The target is a TSP type-1 domain from mouse thrombospondin type-1 domain-containing protein 7B. Its binding site spreads across strands, loops and short helices, and a 94-residue minibinder covers it with its first and third helices.

Target sequence: SYRWKPQKWSSCILVPESIRQGRTGTSEACGKGLQTRAVSCISDDNQSAEMTECLKQMNGMPPLVQECTIPCR

Starting binder: NRTRKILIKHFKNFKIMIKGLREVAKELGDEDKEEELEDLLDKVEDIIDELDDDDDFEKHFDQKVKKYKNDLKNIGKEIQELMEELHEAIKKLQ

This is the structural model for those sequences.
């Protein structure tokens, strides 16, 4: 059988106000944002597989986009 | 500049997914979905090119970040919908 293998989430893209607060090199930029990743299809023995095989079942597809939050200090 | 590069990476994630889904549509012989995915791929590639060429990103930083964040939301939703549609198309062939 086959399963989705998610790649690492790319960096959180913060809302404009949070990004602006961090533009001066302060690492305290914070708030809500978005992040994305790609996913691939692999077989039970961890070999690359055609995406069609994973699309036959939509159960357990990892999200491609999610909200992310950097805590404010 | 760092934010611009991060945005490009996010749209490249979508490019990977769209290319994969286009191959699925091609395999199924679904020309309408293949065309939709090609159009979506062109849209994403145009955004990446825009970001690469944008010498004025910092001058309009807040507006551009808001715009591209909305593009990520909207295109991500389109990809999800196309994945669901291709799943349903595969089910009908089985």

All structures and binding outcomes here are computed predictions, not laboratory measurements. Each mutant is compared with the parent sequence, meaning the best design so far.

At the start, the binder's H10 and N13 hydrogen-bond to target T36 on a strand. Further along helix 1, M17 rests on target A38, V39 and L64. Helix 3 runs from target P16 and I19 to a nonpolar patch around target L55 and M61.

Q: Does H87L improve or worsen predicted binding?

A: Neither; it looks neutral, and the parent sequence stays. Late in helix 3, histidine hydrogen-bonds to the backbone of target L55 and touches Q57 and M58. Leucine keeps only the M58 contact, which suggests that the hydrogen bond is dispensable.

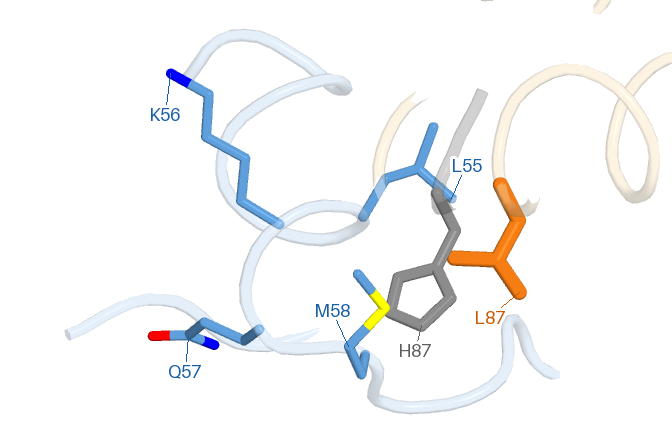
H87L, with the old side chain in gray, the new one in orange and target L55, K56, Q57 and M58 in blue. The close-ups each come from a single predicted structure, whose polar contacts are dashed; only those that persist from model to model count as bonds in the text.

Q: Is the mutant with F14W, F61M, G76I and M83V expected to bind worse?

A: Yes, far worse, and it cannot be placed reliably on the target. In the parent sequence, F14 and G76 lie by target V65, F61 meets target I19, and M83 meets target W4, L55 and M61. Enlarging both 14 and 76 may crowd one spot, but no swap can be singled out.

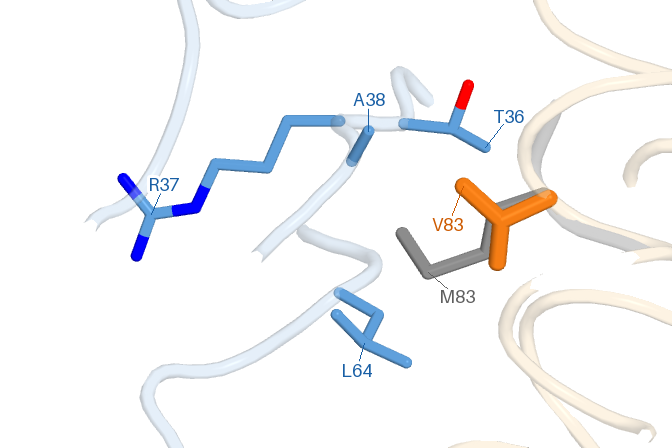
M83V near target T36, R37, A38 and L64, with the old binder laid onto the new pose.

Q: Would skipping the mutant with D49N, M83F and A89E mean missing a better binder?

A: No, predicted binding declines. Binder positions 49 and 89 have no lasting contact with the target, and F83 touches the same target residues as methionine did. Elsewhere, binder H10 loses target I13 and binder F61 loses target I19. The rigid ring may shift how the helices sit, though the other swaps could contribute.

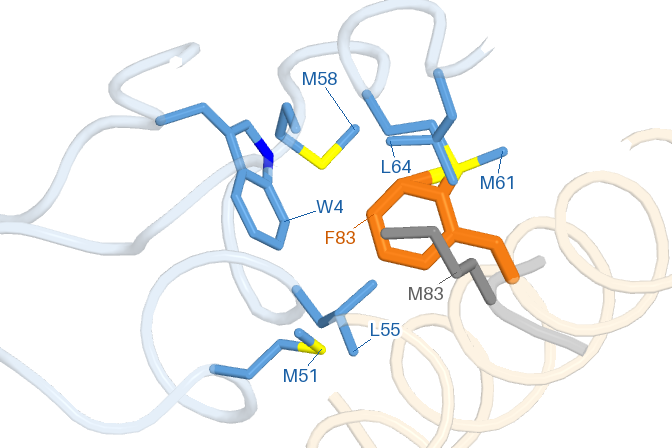
M83F among target W4, M51, L55, M58, M61 and L64.

Q: Do I6K, N13K, Q80E and H87P together help or hurt?

A: They hurt predicted binding badly, leaving no dependable pose. Lysines replace the binder's I6, which lies against target S11 and I13, and its N13, which hydrogen-bonds to target S10 and T36. Q80 only grazes the target, while proline at 87 could disrupt helix 3. Any of several causes is plausible.

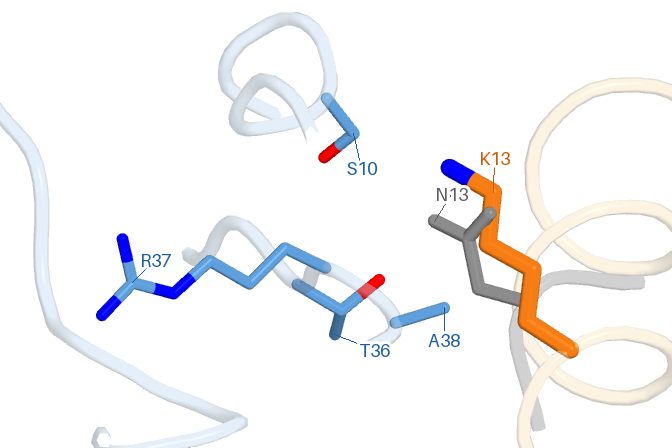
N13K beside target S10, T36, R37 and A38.

Q: Is K69H going to bind the target worse?

A: No, it is predicted to bind better, and it becomes the parent sequence. The lysine on helix 3 touches only target L34. Histidine keeps that contact, adds target I13, V15 and G33, and hydrogen-bonds to the backbone of I13 and L14. This swap comes alone, so it earns the credit. A compact polar ring seems to fit between the target's loop and strand better than a flexible charged chain.

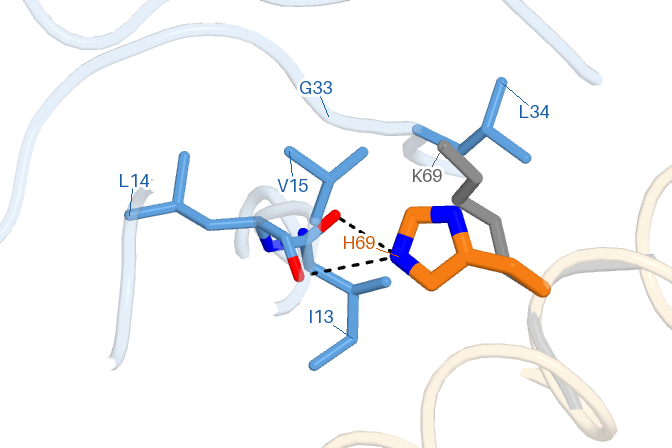
K69H with target I13, L14, V15, G33 and L34.

Q: If I pass over the mutant with N13E, F14L and H87D, do I lose a better binder?

A: No, computed binding falls sharply, and the pose is uncertain. Glutamate lacks the amide donor that binder N13 offers target T36, and leucine removes the ring lying on target T36 and V65. Aspartate at 87 is also a poor helix former. Their separate effects are unknown.

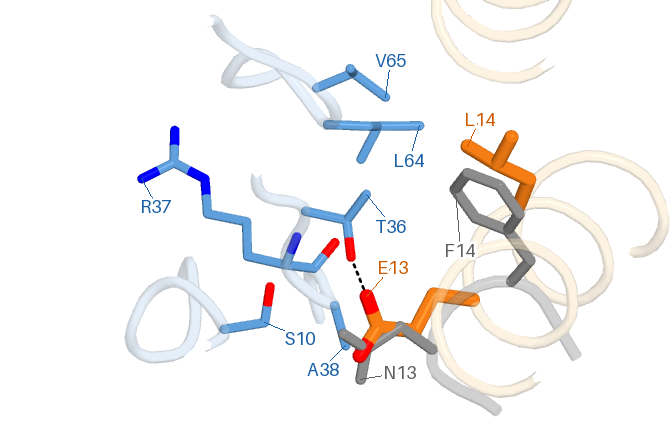
N13E and F14L near target S10, T36, R37 and V65.

Q: Can you tell me whether K9E, V24A and F61Y improve or worsen binding?

A: Neither; the prediction hardly moves, and they are not adopted. Alanine at 24 keeps target T52 but loses M51 and L55, tyrosine at 61 only brushes target I19, and position 9 stays peripheral. Binder M17 and L21 pick up target M51 and L55 respectively, which may compensate.

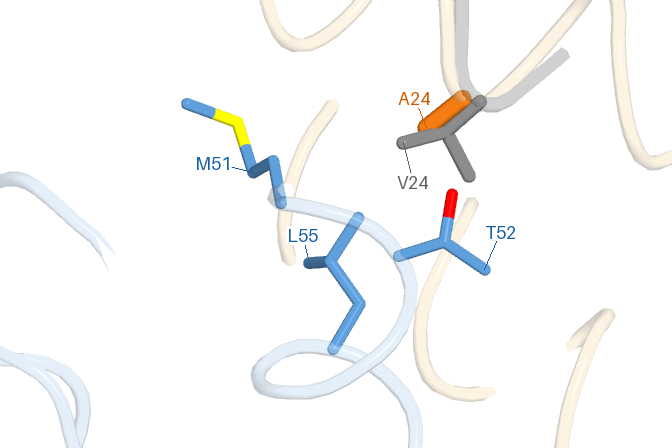
V24A facing target M51, T52 and L55.

Q: Will K9N, H10S, G20M and Q94D weaken binding?

A: Yes, the modelled binding is worse. Serine at 10 still hydrogen-bonds to target T36 but gives up histidine's packing against target I13 and Q35. Binder M20 gains target M51, while positions 9 and 94 lose their faint contacts. Lost bulk at 10 is a reasonable, unproven explanation.

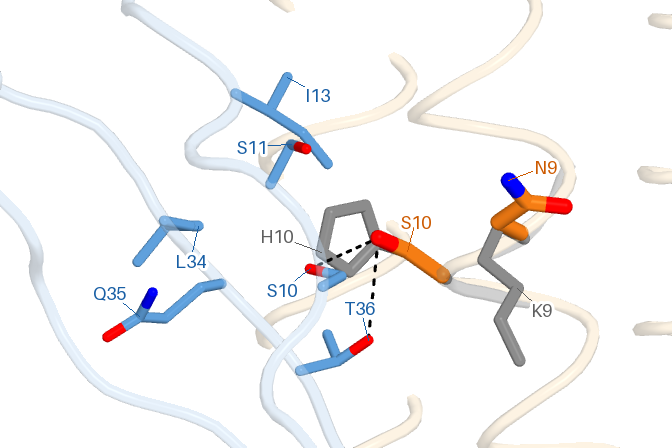
H10S and K9N by target S10, I13, Q35 and T36.

Q: Would leaving out the mutant with N13E, I16K, H69G and H87N cost me a better binder?

A: No, it is predicted to bind far worse, and in a different pose. Binder E13 moves from target T36 to P63, L64 and V65, and binder K16 leaves target A38. Glycine removes the ring at 69, and binder N87 ends up by target S11. These new contacts probably reflect the loss of the original fit.

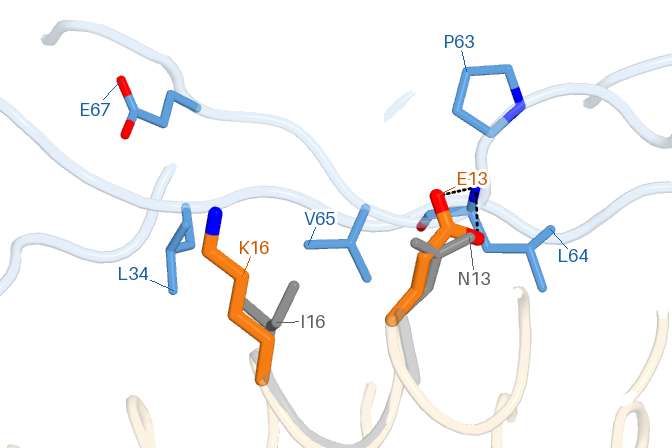
N13E and I16K with target L34, P63, L64, V65 and E67, the old binder laid onto the new pose.

Q: Do T3D, K9E, H10M and Q63K improve or worsen binding?

A: They improve predicted binding slightly, and all are carried forward. Methionine at 10 gives up histidine's side-chain hydrogen bonds but has a backbone bond to target T36 and adds packing on target L34. Binder D3 and E9 settle against target I13 and S10 respectively, while K63 stays off the interface. Closer packing along helix 1 may explain the small gain.

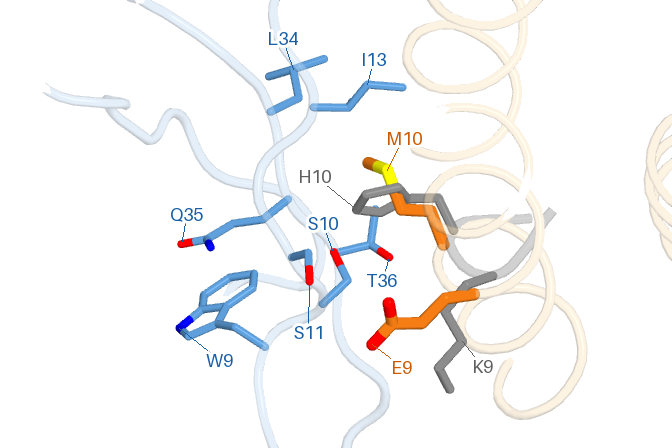
H10M and K9E alongside target S10, I13, L34, Q35 and T36.

Q: Is the mutant with K15R, G76A and H87Q going to bind worse?

A: No, slightly better by prediction, so it is the new parent sequence. Binder R15 makes no stable contact, and A76, like the glycine before it, just skims target V65. Glutamine at 87 rests on target L55 without histidine's hydrogen bond. The contacts do not explain the gain, though alanine may steady helix 3.

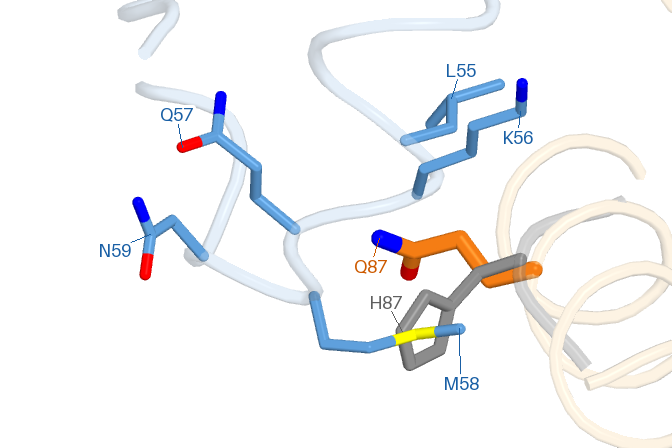
H87Q next to target L55, K56, Q57, M58 and N59.

Q: Would dropping M10Q from the panel mean missing a better binder?

A: No, it is expected to bind about the same, and methionine stays. Glutamine exchanges packing on target I13, L34 and Q35 for hydrogen bonds to target S10 and the backbone of S11 and L34. This spot appears to accept either polar or nonpolar chemistry from a side chain with enough reach.

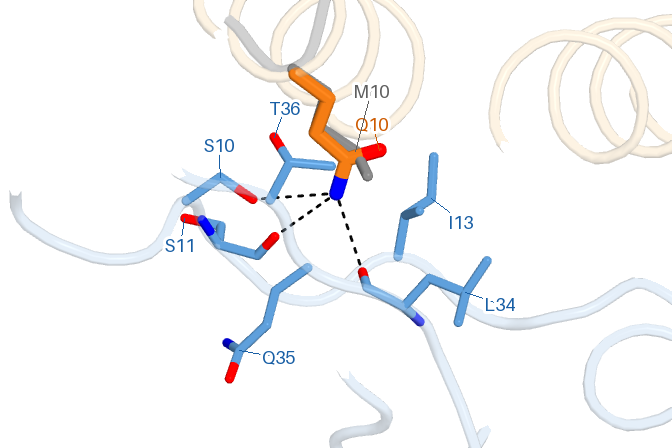
M10Q among target S10, S11, I13, L34, Q35 and T36.

Q: Do I6K, N13K, M83L and Q87L strengthen or weaken binding?

A: They weaken it in the prediction. Lysine at 13 still lies on target T36 and R37, but loses the hydrogen bonds to T36 and brings positive charge beside the arginine. Binder L83 keeps target M61 and loses L55, while positions 6 and 87 keep their partners. That makes 13 and 83 the likelier causes.

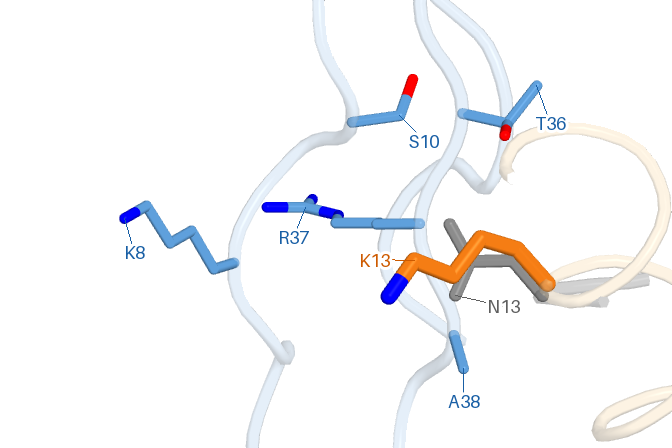
N13K near target K8, S10, T36, R37 and A38.

Q: Should I expect D3V, N13E and H69G to make binding worse?

A: Yes, the computed result is far worse. Binder E13 loses the hydrogen bonds to target T36 and touches A38 instead. Glycine at 69 gives up target V15 and P16 and scarcely reaches L34, and valine at 3 leaves target I13. Both contacting helices seem to lose their hold together.

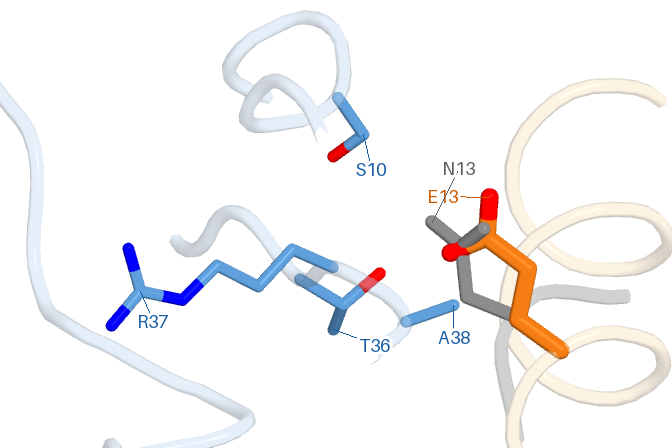
N13E beside target S10, T36, R37 and A38.

Q: If I set aside the mutant with M10H, N13E, F14L and M17N, am I missing a better binder?

A: No, predicted binding drops steeply. Binder H10 contacts the target broadly, and N17 hydrogen-bonds to the backbone of target R37 and V39. However, binder E13 again loses target T36, and binder L14 loses target V65. New hydrogen bonds along the strand apparently cannot make up for what is removed.

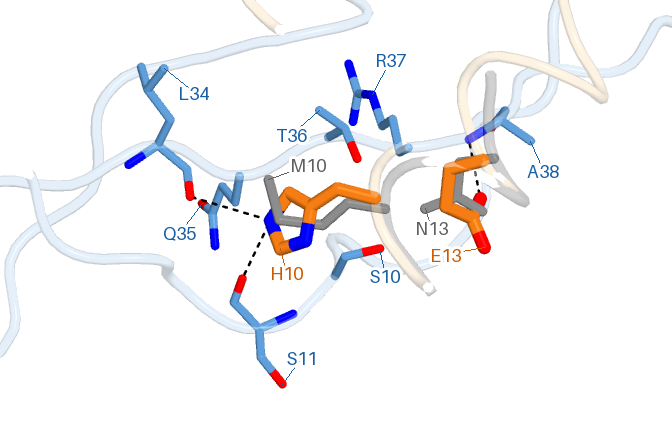
M10H and N13E along target S10, S11 and L34 through A38.

Q: Are R2W, G20L and L72H good or bad for binding?

A: Very bad by prediction, with no trustworthy pose. The original binder residues only graze target C12, M51 and T36 respectively. Leucine at 20 might crowd the interface, or histidine at 72 might disturb the binder's own packing, but the contacts cannot settle it.

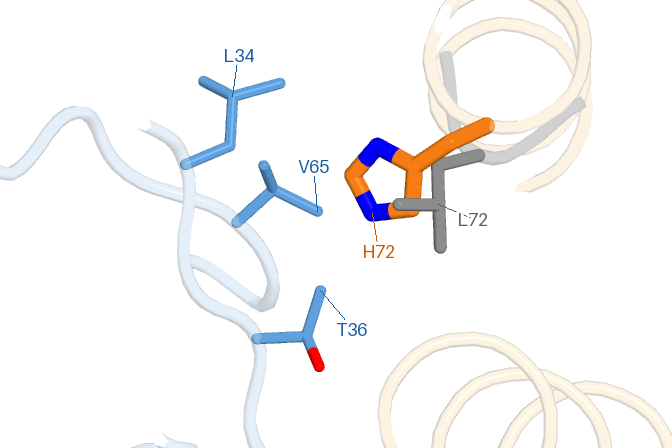
L72H near target L34, T36 and V65.

Q: Will the mutant with M17F, F61Y, K66Y and I90M bind worse?

A: No, about equally in the model, and the parent sequence stands. Phenylalanine at 17 loses target A38 but reaches W4, M51 and M61. Binder Y61 holds target I19, Y66 leans on target P16, and M90 trades target M58 for T52. There seems to be room for these rings, with no evident benefit.

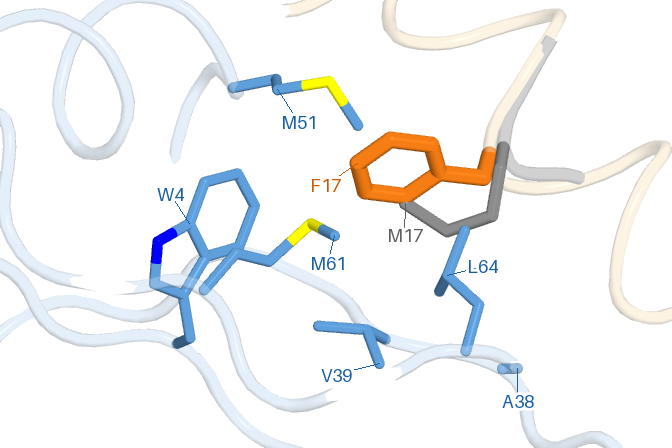
M17F among target W4, A38, V39, M51, M61 and L64.

Q: Would omitting the mutant with M17R, D62Y and I90W mean overlooking a better binder?

A: No, its predicted binding is far worse. Arginine at 17 hydrogen-bonds to the backbone of target V39 but puts a charge among nonpolar target M51, M61 and L64, which is probably costly. Tryptophan at 90 loses target L55 and M58, and binder M83 also loses L55. Tyrosine at 62 gains contacts around target P16 and R20 without rescuing the mutant.

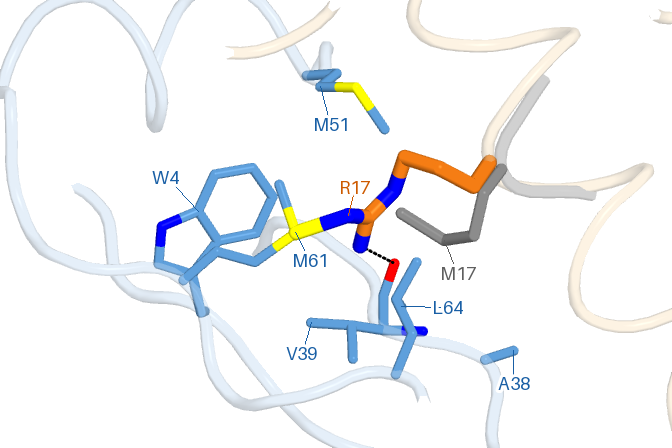
M17R among target W4, A38, V39, M51, M61 and L64.

The best design overall carries T3D, K9E, H10M, K15R, Q63K, K69H, G76A and H87Q. It is predicted to bind far better than the start, with a confidently modelled interface.

Final binder: NRDRKILIEMFKNFRIMIKGLREVAKELGDEDKEEELEDLLDKVEDIIDELDDDDDFEKHFDKKVKKYHNDLKNIAKEIQELMEELQEAIKKLQ

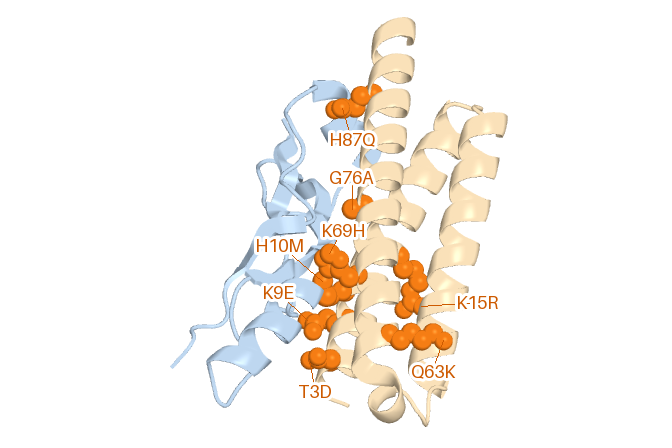
The final complex, with the target in pale blue, the binder in pale orange and the side chains that differ from the start as orange spheres.

The predictions favor a binder whose first helix follows the target strand around T36. Asparagine at binder position 13 supplies hydrogen bonds there. Every mutant with lysine or glutamate in its place fares worse, although each also carries other swaps. Position 10 appears to need reach, with methionine and glutamine about equal. F14 is worth keeping, and position 17 suits a nonpolar side chain such as methionine or phenylalanine.

On helix 3, histidine at 69 is the one gain traced to a single swap. Its backbone hydrogen bonds do not persist in the final design, so its packing by target V15 and L34 may matter more. Binder M83 and I90 cover the patch around target L55, while position 87 tolerates histidine, leucine or glutamine.

With the caution that these swaps come in groups, the predictions argue against charge at 13 or 17, serine at 10, glycine at 69, replacing M83, and tryptophan at 90.